# Fitting a minibinder to an ASCH domain-containing protein

The surface this binder covers on its target, an ASCH domain-containing protein, is assembled from strands, loops and a stretch of helix. Nonpolar side chains lie alongside charged groups and a loop bearing two histidines. The 71-residue minibinder meets it with three helices, the first making most of the contacts.

Target sequence: MKTLKLTLKKQWFDMILFGQKTEEYREVKDYWVNRLCIKYPKNVIAVGSQLTHKHLGQQFDLDKFDLIEFTNGYNKKSPQVTLECKGIEIGIGKTGWGAIENEIYFIIKLGSEVSRKNCL

Starting binder: DNDEKQFFVVFVLVNMLQRERKSIGSSERKSYRETAKRVKEFAKKYKKKVNDKELKKEYKDFIKELNRLMQ

Folding the sequences together gives this model.
Amino acid sequence: MKTLKLTLKKQWFDMILFGQKTEEYREVKDYWVNRLCIKYPKNVIAVGSQLTHKHLGQQFDLDKFDLIEFTNGYNKKSPQVTLECKGIEIGIGKTGWGAIENEIYFIIKLGSEVSRKNCL
Amino acid sequence: DNDEKQFFVVFVLVNMLQRERKSIGSSERKSYRETAKRVKEFAKKYKKKVNDKELKKEYKDFIKELNRLMQ
Repeated sequence: MKTLKLTLKKQWFDMILFGQKTEEYREVKDYWVNRLCIKYPKNVIAVGSQLTHKHLGQQFDLDKFDLIEFTNGYNKKSPQVTLECKGIEIGIGKTGWGAIENEIYFIIKLGSEVSRKNCL
Repeated sequence: DNDEKQFFVVFVLVNMLQRERKSIGSSERKSYRETAKRVKEFAKKYKKKVNDKELKKEYKDFIKELNRLMQ
């Protein structure tokens, strides 16, 4: 199983832990582009393209993760929660969950809780 | 590889806007245009950064399409 590991500030971590927030956001910048996008071999074409601007983009997709592990802090005992990943999209986030209005993000869709550690 | 991944991101966003254009109502029109404007800003920024003539041409085509979608 493939797990994406992220660190979160307490505010957003708690909202995820309590089931209030079902998406997490990352800016469309070089670090996340490289981490969240995958290139297929030349002889494999990614499915789902409907564009006329095509062959180059069809060799890439958003990476597939089974799980997302969130940690609040950088210590051995920091709170952690692991959830199913429903996929990653690119688009507009929700301002109530930390997105800036009309800004473009990688959107990590969160599913059911699998486990938690060191949560009070 | 990074230039190509960034192009892929813009490609996905233009795809999204083309699909959504078919279902937006009058109440969503302003938000749709703001999103398209953001994607156009990404496309212009990355067009300036890349040296590859083919990528520049592809970004140019995306900018034309985004202008059309914003009307």

Every structure and binding outcome here is predicted by computer, and none is measured. Each variant makes one change to the binder and is compared with the reference, the best design up to that point.

## Q6→T

Computed binding goes up with threonine at position 6 in the first helix. The glutamine hydrogen bonds to the target's D30, whereas the shorter threonine only grazes the target's V33. The binder's N2 picks up a hydrogen bond to D30, and its V9 loses contact with V33. A compact side chain may let this end of the helix settle better, with a neighbour attending to D30. This variant becomes the reference.

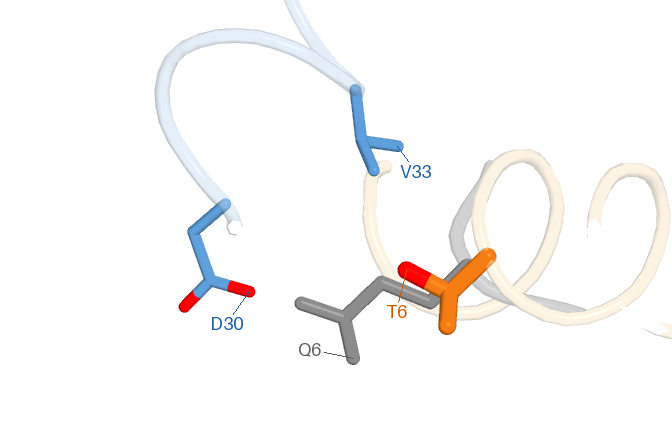
Q6→T beside the target's D30 and V33, with the old side chain gray, the new one orange and target residues blue. Throughout, dashed lines are the polar contacts of just the one model drawn; the text follows the consensus of the predictions, so the two can differ.

## E58→T

Threonine at position 58, in the third helix, sends computed binding sharply down. The glutamate lies against the target's H55 and hydrogen bonds to it; threonine rests on H53 without that bond. Other contacts shift: the binder's K49 gains a salt bridge to the target's D30, while its F8 leaves the target's L51. The gains evidently do not compensate, and E58 stays.

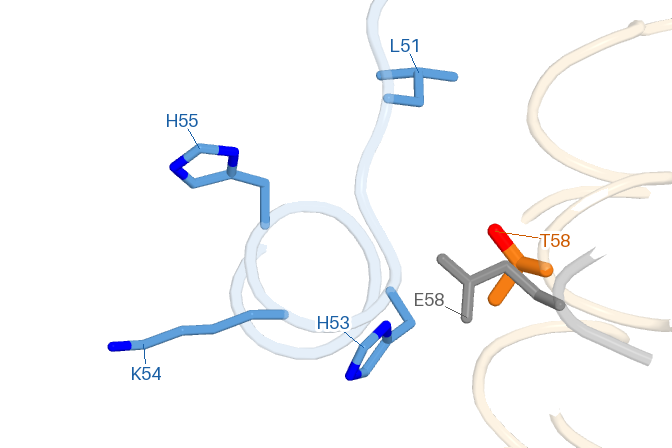
E58→T with the target's L51, H53, K54 and H55.

## M16→Y

Computed binding falls a long way when the first helix's M16 becomes tyrosine. Methionine brushes the target's I90, and tyrosine brushes I92 instead. Although the binder's V9 regains V33, its N2, F8 and F42 lose contacts with the target's D30, L62 and I104, respectively. Losses so widely spread suggest that the rigid ring disturbs how the whole binder sits. Methionine is retained.

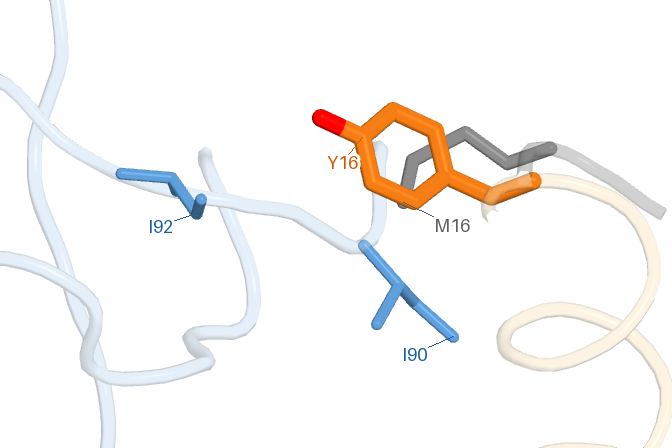
M16→Y near the target's I90 and I92.

## F42→K

With lysine replacing F42 in the second helix, computed binding drops steeply. The phenylalanine ring packs against the target's I104, but lysine finds no lasting partner, and the binder adopts a different pose. A flexible, charged side chain is probably a poor substitute on this nonpolar spot. The reference keeps F42.

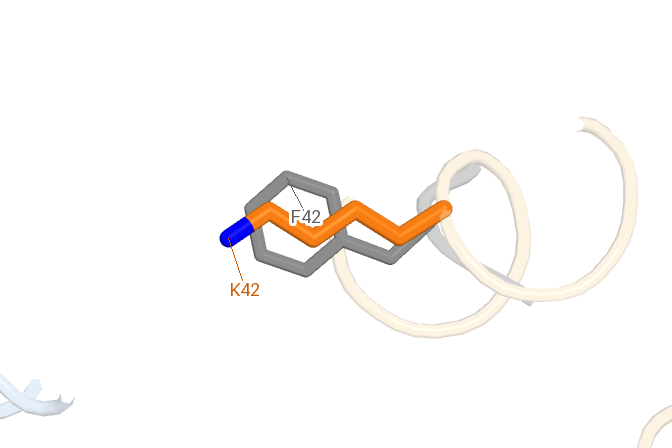
F42→K, with the old binder overlaid on the new pose and no target residue near enough to draw.

## L13→Q

Putting glutamine at position 13 of the first helix takes computed binding far down. Leucine sits against two target isoleucines, I90 and I104, and without it the model cannot place the binder reliably. Glutamine is similar in size, but its amide needs hydrogen bonding partners that isoleucine side chains cannot supply, a likely reason for the loss. The change is dropped.

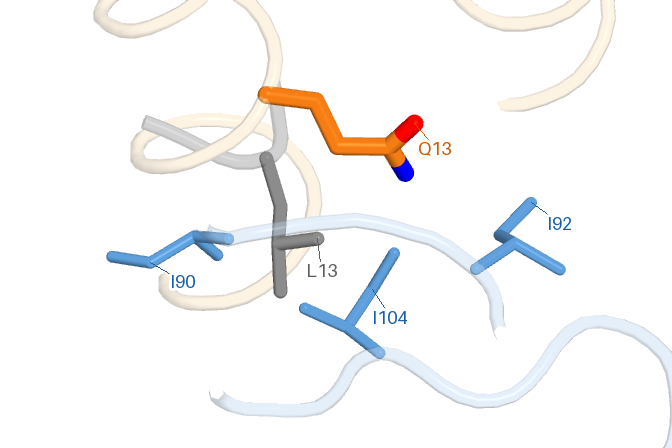
L13→Q with the target's I90, I92 and I104.

## L13→W

Tryptophan at the same position also lowers computed binding greatly. No dependable pose emerges to show what replaces leucine's contacts with the target's I90 and I104. Since tryptophan is largely nonpolar, greasiness alone seems insufficient, and its broad double ring may not fit. L13 remains.

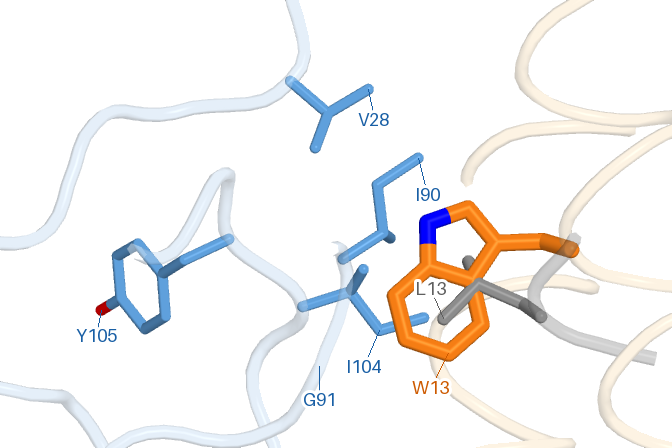
L13→W among the target's V28, I90, G91, I104 and Y105.

## E34→R

Swapping the second helix's E34 for arginine raises computed binding. Glutamate packs against the target's N102 and hydrogen bonds to it, while arginine makes only a glancing contact. The binder's N2 also loses a hydrogen bond to D30, so the contacts do not explain the gain. Positive charge might suit the neighbourhood of the target's E103, though no new salt bridge appears. R34 joins T6 in the reference.

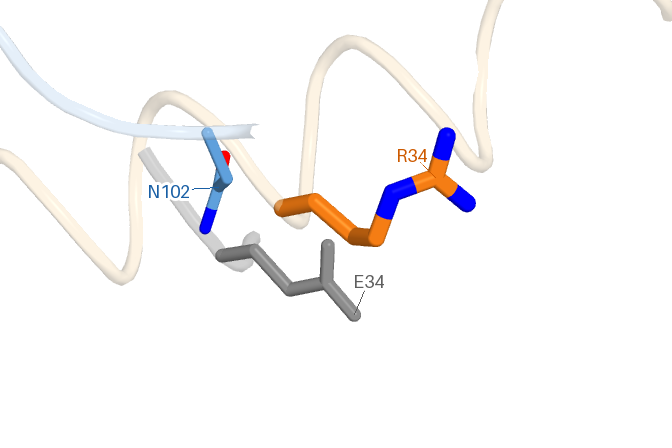
E34→R next to the target's N102.

## F11→W

Enlarging the first helix's F11 to tryptophan brings computed binding down heavily. Both rings pack on the target's L51, but the binder's F8 now loses L51, its E4 loses L56, and its N2 loses a hydrogen bond to the backbone of D30. The larger ring may hold its own contact by pushing the rest of the helix aside. F11 is kept.

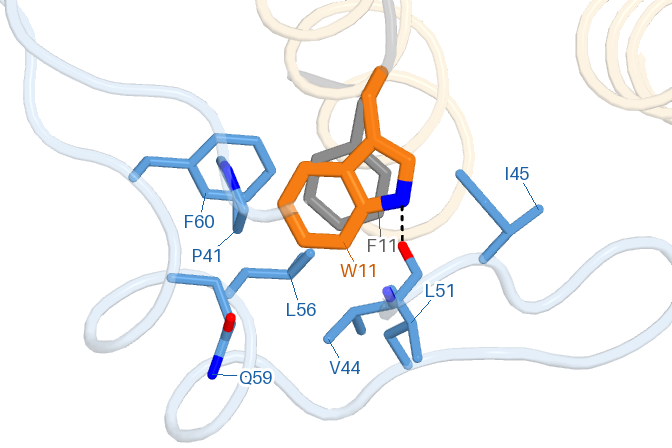
F11→W, with the old binder overlaid on the new pose, near target residues including L51, L56 and F60.

## R38→D

Computed binding plunges when aspartate replaces R38 in the second helix. Arginine forms a salt bridge with the target's E103 and lies against I104; the variant has no trustworthy pose. Aspartate would present negative charge to a glutamate and offer little surface for packing, and either could account for the drop. Arginine stays.

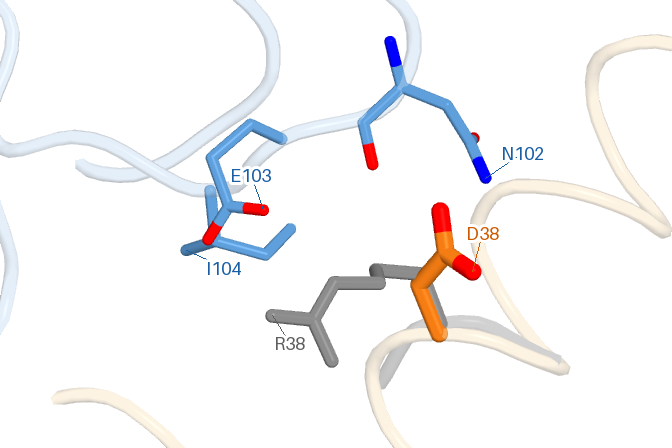
R38→D, overlaid on the earlier pose, with the target's N102, E103 and I104.

## E58→T

In the reference carrying T6 and R34, threonine at position 58 makes computed binding go down, less severely than before. Here glutamate packs on the target's H53 and hydrogen bonds to it, and threonine preserves only the packing. The binder's N2 and K5 also lose hydrogen bonds, to the target's D30 backbone and N34. On both occasions threonine gives up a bond to a histidine, perhaps for lack of reach. It is again set aside.

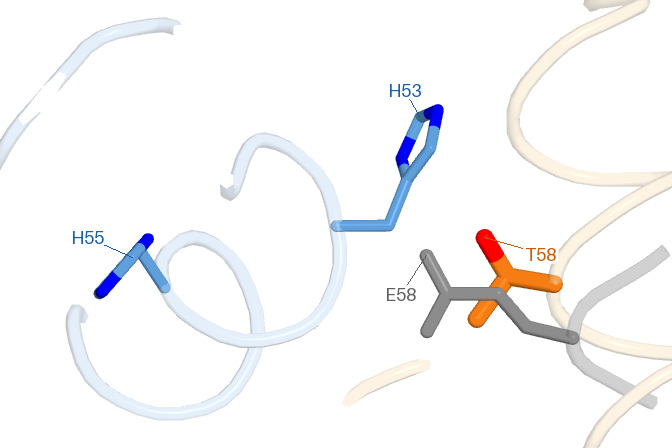
E58→T beside the target's H53 and H55.

## E58→N

Asparagine at position 58 produces a large fall in computed binding. The glutamate's bond and packing with the target's H53 give way to an uncertain pose. Asparagine can form hydrogen bonds, but like threonine it is shorter than glutamate and uncharged, so length, charge or both may matter. E58 is carried forward.

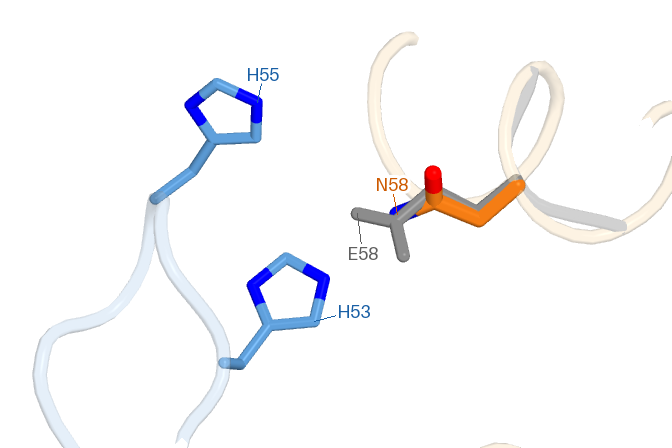
E58→N, overlaid on the earlier pose, with the target's H53 and H55.

## F42→D

Computed binding goes far down with aspartate at position 42. In this reference the phenylalanine rests on the target's V28, and the variant cannot be positioned with confidence. Both charges have now fared badly here, which points to the missing nonpolar ring more than to the sign of the charge. Phenylalanine remains.

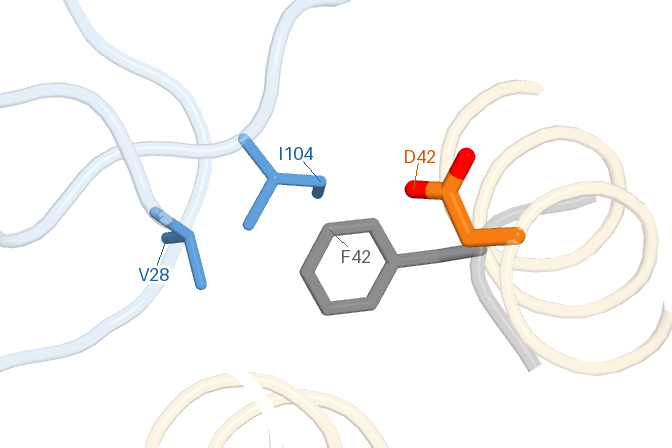
F42→D, overlaid on the earlier pose, with the target's V28 and I104.

## N2→T

Changing N2, at the start of the first helix, to threonine moves computed binding up. Asparagine hydrogen bonds to the backbone of the target's D30 and packs on its N34. Threonine reverses the roles, packing on D30 and bonding to N34. The binder's D1 gains packing and a salt bridge with the target's K39, while its K5 gives up hydrogen bonds to N34. That added charge pair may outweigh the losses. The reference now carries T2, T6 and R34.

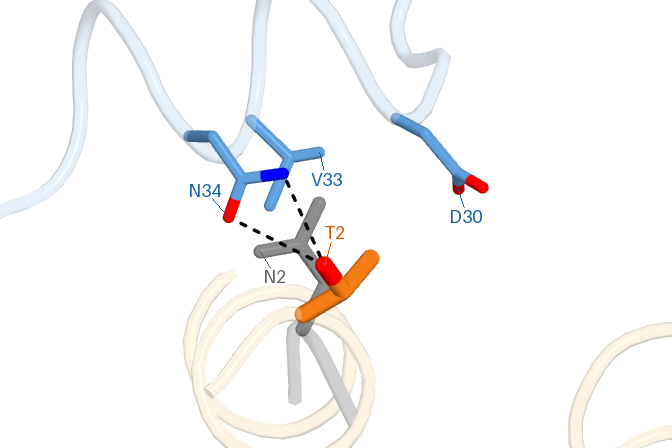
N2→T with the target's D30, V33 and N34.

## L55→K

Lysine in place of the third helix's L55 cuts computed binding drastically. Leucine makes only light contact with the target's L56, yet the variant yields no reliable pose. So small a contact hardly explains the loss; the leucine may also help hold the binder's helices together. It stays in place.

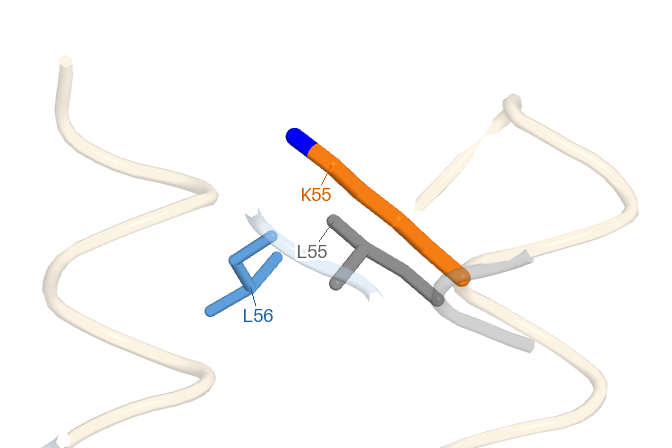
L55→K, overlaid on the earlier pose, beside the target's L56.

## F8→E

Computed binding collapses with glutamate at position 8 of the first helix. The phenylalanine nestles among the target's C37, L51, F60, D61 and L62, and the model finds no convincing placement without it. Burying a carboxylate in this mostly nonpolar site, close to D61, would probably be costly. F8 is retained.

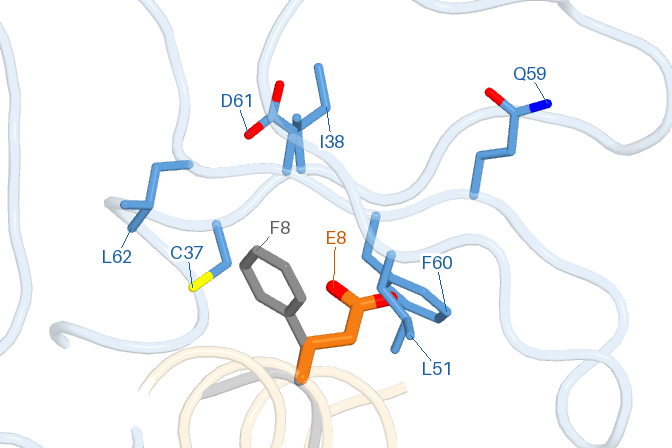
F8→E, overlaid on the earlier pose, among target residues including C37, L51, F60, D61 and L62.

## V39→L

Lengthening the second helix's V39 to leucine drives computed binding far down. Valine just skims the target's I104, and the leucine variant has no dependable pose, so the contacts offer little explanation. One extra carbon and a different branching pattern could crowd the interface or the binder's own core. Valine is kept.

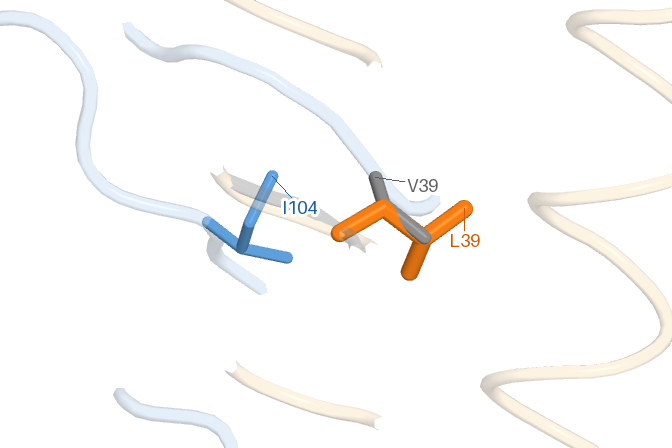
V39→L, overlaid on the earlier pose, near the target's I104.

## L13→G

Glycine at position 13 causes a steep decline in computed binding. It leaves no side chain to cover the target's I90 and I104, and the pose becomes uncertain. Glycine also tends to loosen helices. Together with glutamine and tryptophan, it suggests a need for a medium-sized nonpolar residue here, so leucine stays.

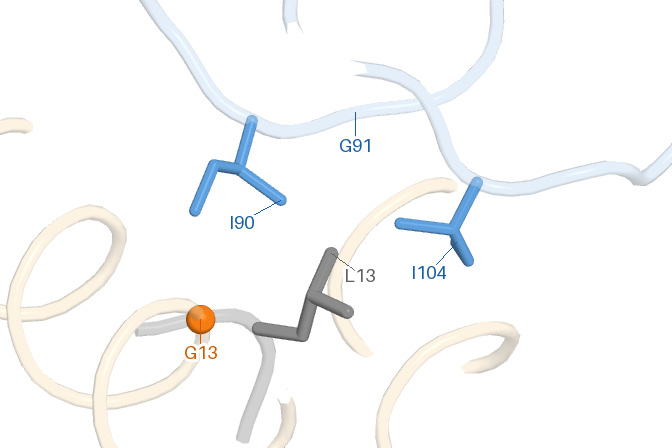
L13→G with the target's I90, G91 and I104.

## F8→M

With methionine at position 8, computed binding goes down by a wide margin. The ring's packing against the target's C37, L51, F60, D61 and L62 is replaced by no reliable arrangement. Methionine is nonpolar, so charge cannot explain both losses at this position. The site probably favors a flat, rigid ring, and the reference is unchanged.

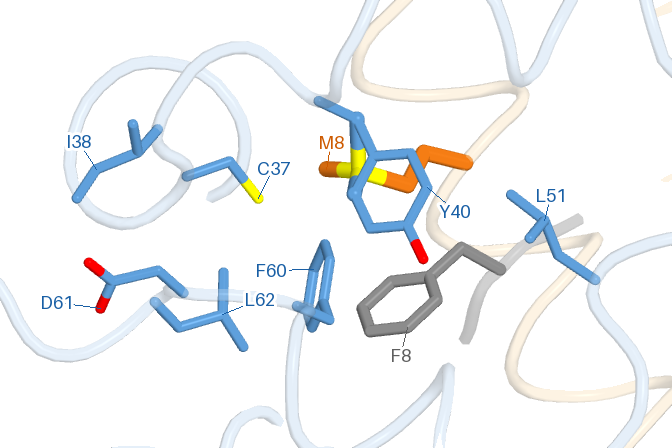
F8→M among target residues including C37, Y40, L51, F60 and L62.

## The resulting design

The best design combines N2→T, Q6→T and E34→R. Its computed binding is far above that of the starting binder, and its interface is predicted with confidence.

Final binder: DTDEKTFFVVFVLVNMLQRERKSIGSSERKSYRRTAKRVKEFAKKYKKKVNDKELKKEYKDFIKELNRLMQ

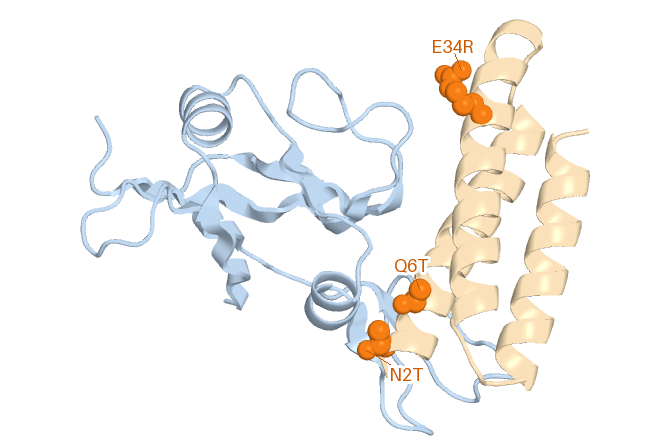
The final complex, with the target pale blue, the binder pale orange and the side chains that differ from the start as orange spheres.

## What this target wants from a binder

The predictions favor closely fitted nonpolar side chains at the centre of the interface. The binder's F8 supplies a ring for the site around the target's C37, L51, F60 and L62, with F11 alongside on L51. L13 gives the target's I90 and I104 a medium-sized aliphatic partner, and F42 covers V28 and I104.

Around these, they favor long charged side chains: R38 for the target's E103, and E58 for its H53 and H55. The binder's D1 and E4 both pair with the target's K39. Near the target's D30, V33 and N34, compact threonines do better than the original amides at positions 2 and 6. Arginine is preferred over glutamate at 34, for reasons that remain unclear.

The predictions argue against charge at binder positions 8, 42 and 55, charge reversal at 38, and shorter neutral residues at 58. They also discourage extra bulk at 11, 13, 16 and 39, a polar or absent side chain at 13, and trading the ring at 8 for a flexible chain. Even residues with little target contact, such as M16, V39 and L55, are best left as they are on this evidence.